# Substitutions in a minibinder against a Coat F domain-containing protein

A lone tyrosine sits among the leucines, phenylalanines and charged residues of a helical site on our target, a Coat F domain-containing protein from Bacillaceae. Every structure and binding effect described here is predicted by computation, not measured.

Target sequence: MLDVLQKIIDAACFSINLYQSLCGKMNDEKRKRQLQLFLEHGQKQYQSFQYLHFLINGTYYEHQPRPIVHDSTNDLIDTALFNEVRKTNWSYELFTNFTGTKKQIMKQALKHSLQCAAALLEMVEEVKLEQIRSAHETHG

Starting binder: VPEFESDEEAKAFLRFLKNRLEENPPSEDELLKIVYFFSDVITRFLRGFSPTTYRGLIALYRNVAKRLRKLDDD

Computed backbone of the complex, before any changes:
Amino acid sequence: MLDVLQKIIDAACFSINLYQSLCGKMNDEKRKRQLQLFLEHGQKQYQSFQYLHFLINGTYYEHQPRPIVHDSTNDLIDTALFNEVRKTNWSYELFTNFTGTKKQIMKQALKHSLQCAAALLEMVEEVKLEQIRSAHETHG
Amino acid sequence: VPEFESDEEAKAFLRFLKNRLEENPPSEDELLKIVYFFSDVITRFLRGFSPTTYRGLIALYRNVAKRLRKLDDD
């Protein structure tokens, strides 16, 4: 359980960094505002996970930084989506094993990841539709 | 991009889940289990889906999020 929580904390930090990078690359004001909200909510979720880690282990987790190695906006969107999906899997595992306040924190994490994943899927859909349109124009 | 499950099978499954959600109010546990199940499917098949299937996934996620928020208000 503690090892899963540590993975979630690492993933939460990575999500924050990914959303910050995506916000800097996006030109669409609606998407920028949406990513900014994800960043802000993600920081609050990170704090909640560290609170849980302190309650369980008596210490905060010294998270492991994960560098962003992708330069393209499309690769960053894909990476952020996969990261939210992994956070969902780990959060669900803890949600089923926790009770009380710990369970509620994991439930909120699942809801947050769900909202983020839905928005990221919309962004992926936009990329796929653009690729289909571009391929049609190229092939004639 | 590897293709394990056909796009048609994914579409059919999404229609089944949509109908299940509309037929009876699902429990919170059912909603969270749907989220968990689709997280695995998304990981495996993200790049193999058609635009229609992506729209179905987005609609499902939004529906589940809306229902979970409504349960919190209760």

The binder meets the site mainly through its helices 2 and 3. Residues numbered up to 74 below are the binder's, and those from 78 upward are the target's. Each mutant is built on and compared with the template, the best design so far.

## Y36W, Y54F and R62K

What do these conservative substitutions do?

Prediction: The mutant is more likely to bind, by the model, and becomes the template. W36 in helix 2 still meets target N89 and Y92. In helix 3, F54 keeps L121, V124, E125 and K128, and K62 keeps the salt bridge to E122. Such similar contacts neither explain the gain nor single out a substitution.

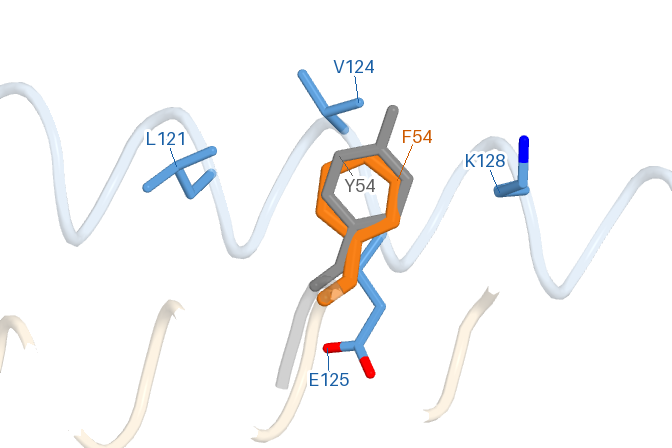
Y54F, with the old side chain gray, the new one orange, and target L121, V124, E125 and K128 blue. Dashes in these pictures mark polar contacts in a single prediction; the text goes by what most predictions agree on, which may be fewer bonds.

## F54K

What happens with lysine here?

Prediction: Binding is much less likely, by the model. K54 gains a salt bridge to target E125 but gives up L121 and V124 and lies near positive K128. The bridge probably cannot repay the lost hydrophobic packing.

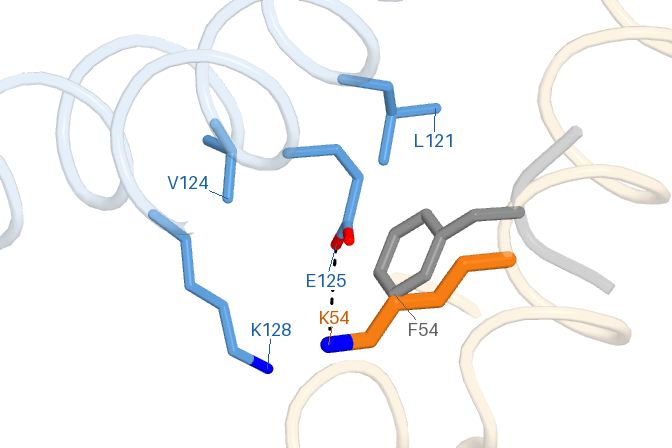
F54K beside target L121, V124, E125 and K128.

## E28R

How does reversing this helix 2 charge play out?

Prediction: The model finds the mutant far less likely to bind. E28 forms salt bridges with target K107 and K111, which arginine would presumably repel. No reliable complex emerges.

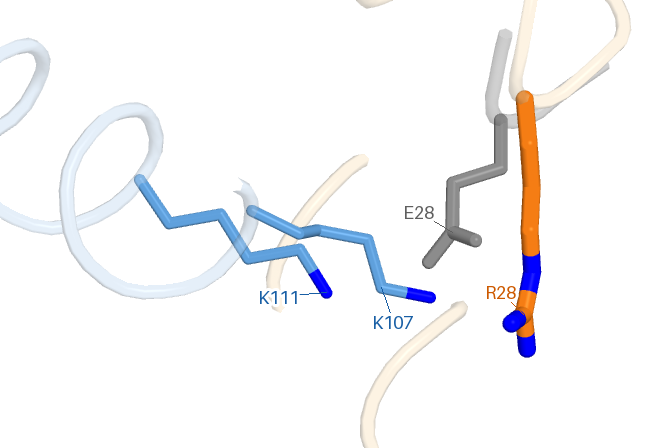
E28R laid onto the template's pose, by target K107 and K111.

## F49Q

What does glutamine do in this loop?

Prediction: Binding becomes much less likely, and the model cannot place the binder confidently. F49 starts out hydrogen-bonded to target K128 through its backbone, which glutamine could also do, so contacts leave the loss unexplained. The ring may support the binder's own fold.

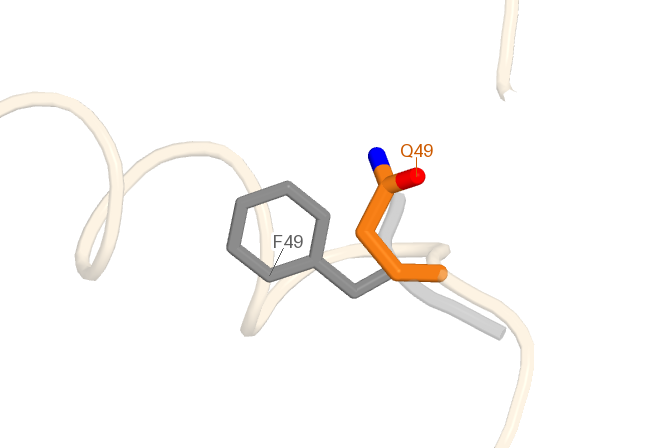
F49Q, with no target residue close enough to draw.

## E28T and Y61V

How do smaller side chains fare here?

Prediction: This pair is far less likely to bind, by the model, and has no dependable pose. Threonine lacks the charge that pairs E28 with the target lysines. Valine probably covers less of L114, A117, A118 and L121 than Y61 does from helix 3. Either could be responsible.

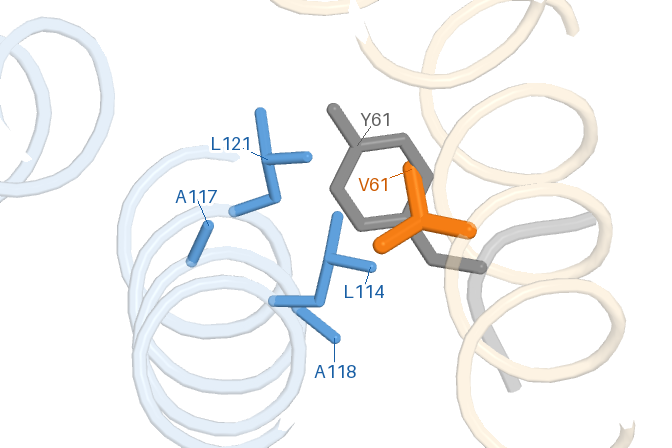
Y61V beside target L114, A117, A118 and L121.

## L32V and F54Y

What follows from a shorter chain and a restored hydroxyl?

Prediction: The model rates binding less likely. In helix 2, V32 keeps target L110 but trades F95 and K107 for Y92, while Y54 loses L121. Both changes may loosen hydrophobic packing.

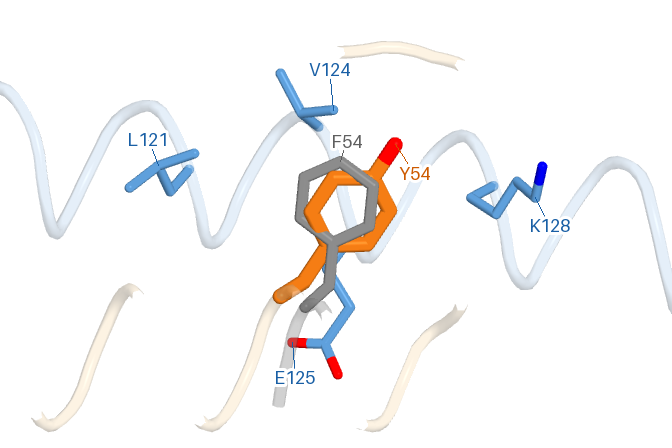
F54Y beside target L121, V124, E125 and K128.

## K33M

What does methionine do at the edge of helix 2's binding face?

Prediction: The mutant is less likely to bind, by the model. M33 rests against target Y92, which K33 only grazes, so the contacts do not account for the decline.

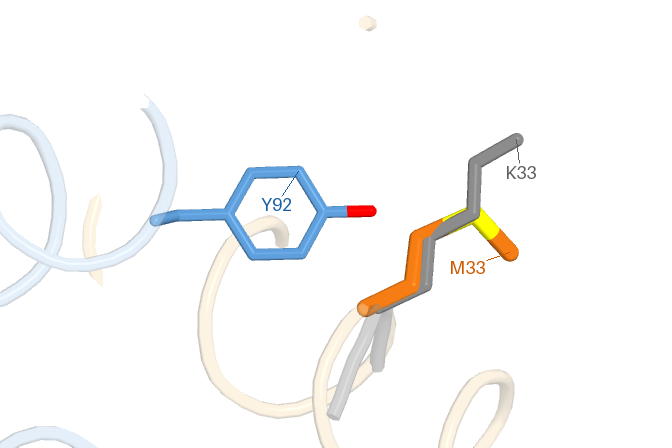
K33M beside target Y92.

## L32N, K62S and L68M

How does this trio fare?

Prediction: By the model, binding is much less likely, with no trustworthy pose. Asparagine is polar where L32 meets target F95 and L110, serine cannot form K62's salt bridge to E122, and methionine replaces a helix 3 leucine against K111. Their effects cannot be separated.

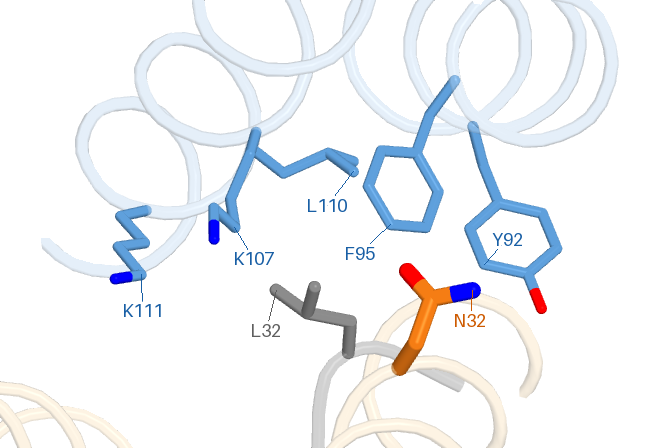
L32N laid onto the template's pose, by target Y92, F95, K107, L110 and K111.

## E28K and F54Y

What do lysine and tyrosine do together?

Prediction: They make the design less likely to bind, by the model. K28 forfeits the salt bridges and puts a positive charge near target K107, and Y54 again loses L121. The charge reversal echoes E28R, though it is not isolated here.

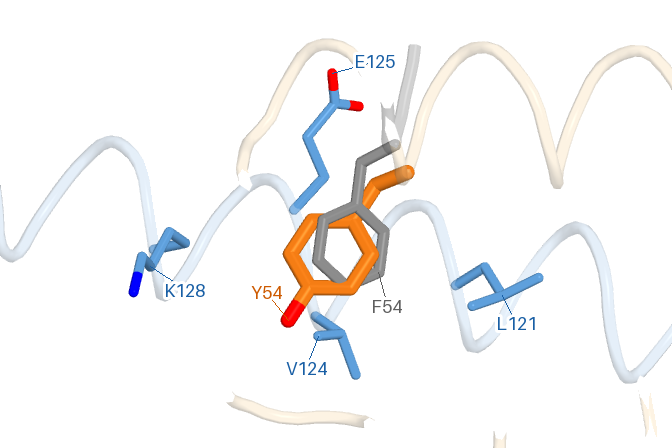
F54Y beside target L121, V124, E125 and K128.

## K33M and A65L

What happens when a helix 3 alanine grows alongside K33M?

Prediction: The model makes binding far less likely and settles on no firm pose. A65 sits against target L114, where leucine may be too bulky. K33M alone costs less, suggesting that A65L adds to the loss.

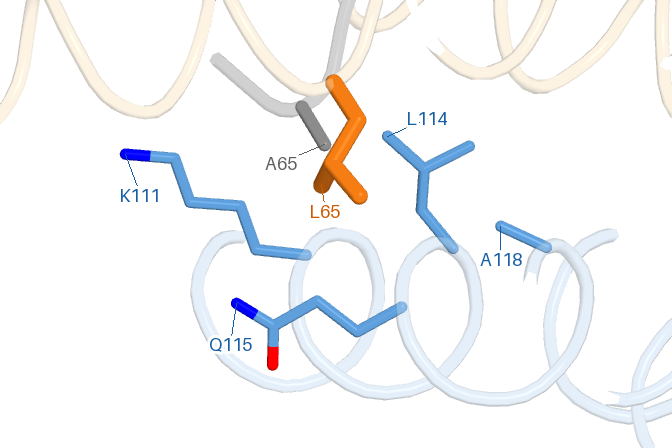
A65L beside target K111, L114, Q115 and A118.

## D40N

How does an amide compare with an acid in helix 2?

Prediction: This mutant is more likely to bind, by the model, and is the new template. D40 has no consistent target partner, whereas N40 hydrogen-bonds to N89. That bond plausibly helps, although other contacts shift too, with L57 leaving target L121 and V64 leaving L114.

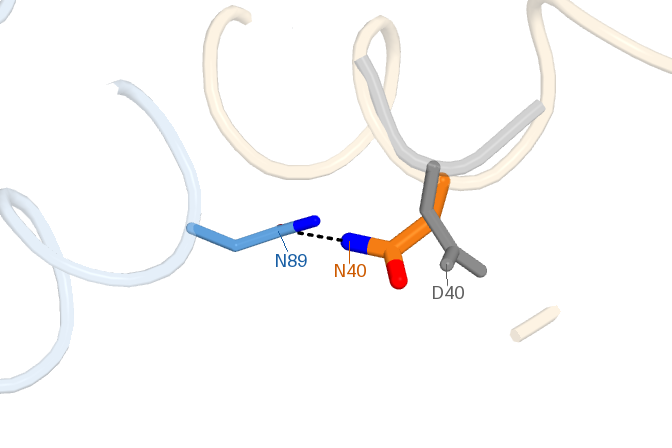
D40N beside target N89.

## F54N, Y61F and A65I

What comes of reworking helix 3?

Prediction: Modelled binding is much less likely. N54 hydrogen-bonds to target E125 but abandons L121 and V124. F61 keeps only L114, losing A117 and L121, while I65 adds Q115 to its contact with L114. Lost hydrophobic cover is a plausible cause.

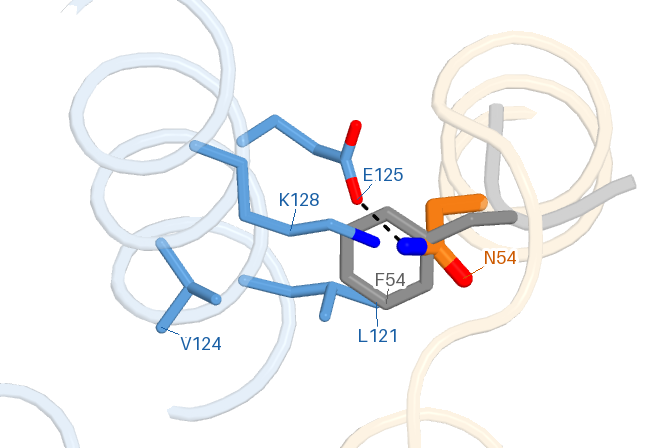
F54N beside target L121, V124, E125 and K128.

## I42K, A65W and R69E

What do altered charges and a large ring do?

Prediction: The mutant is far less likely to bind, by the model, and its pose is uncertain. Lysine brings charge to helix 2 where I42 meets target L81, V85 and L121, and tryptophan may crowd L114. R69, in helix 3, only brushes Q115. No single culprit can be named.

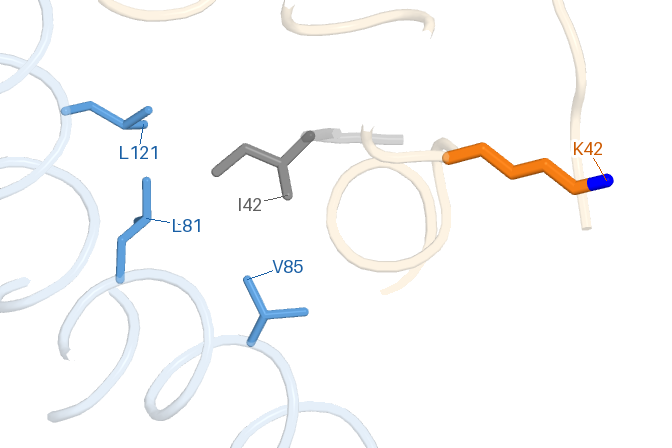
I42K laid onto the template's pose, by target L81, V85 and L121.

## D29F, L46S and I58L

How does redistributing hydrophobic side chains work out?

Prediction: Binding is much less likely, by the model, with no convincing complex. In helix 2, D29 hardly reaches target F95, and serine probably forfeits L46's packing with L81 and F82. Leucine changes the helix 3 shape facing L121 and E125. Any of these may contribute.

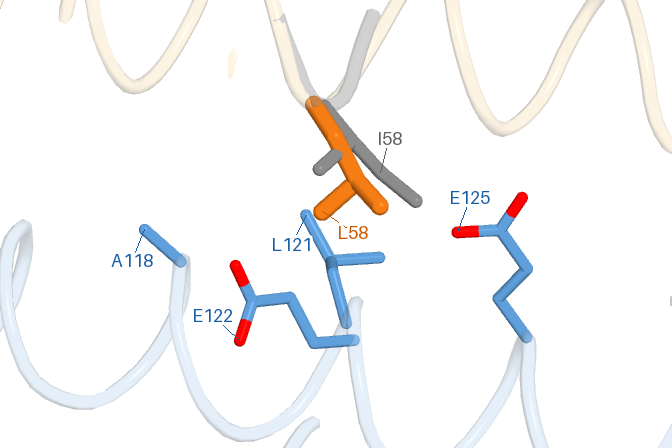
I58L beside target A118, L121, E122 and E125.

## D29L, L32T and R69L

What about leucines at the margins and threonine at 32?

Prediction: The model judges this combination far less likely to bind and gives no secure pose. D29 and R69 only skim the target, whereas L32 lies against F95 and L110. Threonine may fill that space poorly, but the other substitutions could matter too.

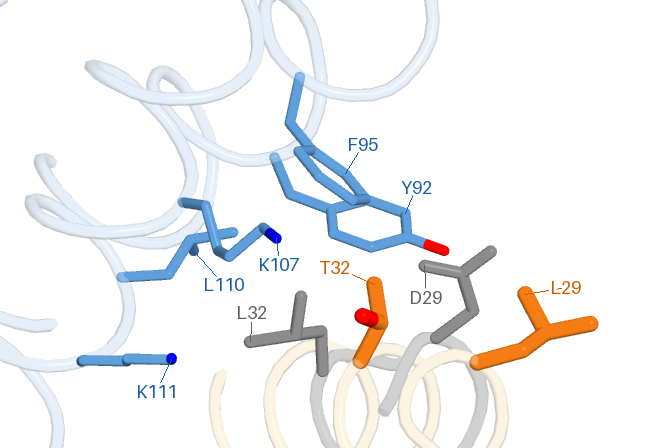
L32T and D29L laid onto the template's pose, by target Y92, F95, K107, L110 and K111.

## S27T

What does an extra methyl do in this loop?

Prediction: The mutant is about as likely to bind, by the model, and the template stays. Neither residue makes a lasting target contact.

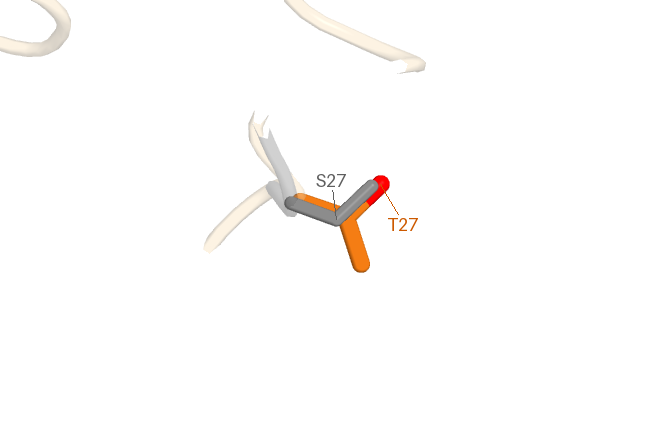
S27T, with no target residue close enough to draw.

## L46Y and I58V

What happens when one side chain grows and another shrinks?

Prediction: The model finds the mutant more likely to bind, so it becomes the template. Y46 gives up target L81 and a backbone hydrogen bond to K128, but keeps F82, reaches V124 and hydrogen-bonds to D78. V58 keeps L121 and trades E125 for E122. Tyrosine's ring and hydroxyl seem suited to this mixed surface, though the pair shares the credit.

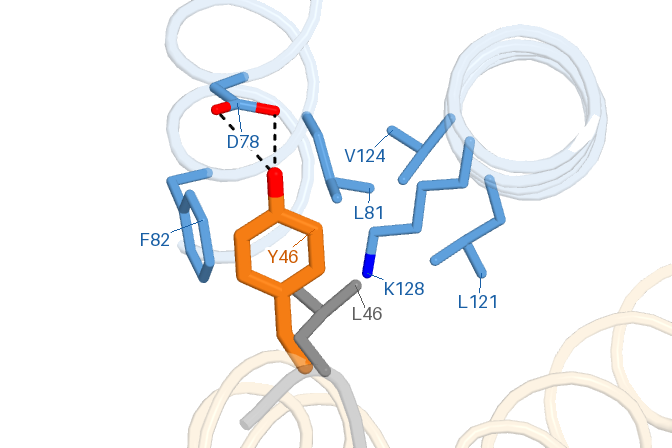
L46Y beside target D78, L81, F82, L121, V124 and K128.

## What this target wants from a binder

The best design carries Y36W, D40N, L46Y, Y54F, I58V and R62K. By the model, it is far more likely to bind than the starting binder, and its interface is confidently predicted.

Final binder: VPEFESDEEAKAFLRFLKNRLEENPPSEDELLKIVWFFSNVITRFYRGFSPTTFRGLVALYKNVAKRLRKLDDD

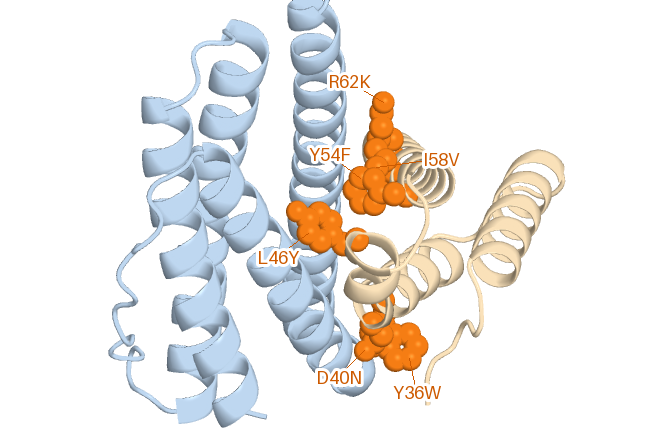
The final complex, with the target pale blue, the binder pale orange and side chains that differ from the start as orange spheres.

The predictions favor a hydrophobic center. Binder F54, V58, Y61 and I42 gather around target L121, while V35, V64 and small A65 join Y61 at L114. L32 covers target F95 and L110, and W36 meets Y92.

They also favor matched polar partners: acidic E28 and D72 at the target's K107 and K111 patch, basic R55 and K62 at E125 and E122, S39 and N40 at N89, and Y46 at D78.

The modelled results argue against positive charge at binder position 28, lysine or asparagine at 54, and the substitutions F49Q and K33M. Shrinking L32 or enlarging A65 also looks unfavorable, although those changes appear only in combinations.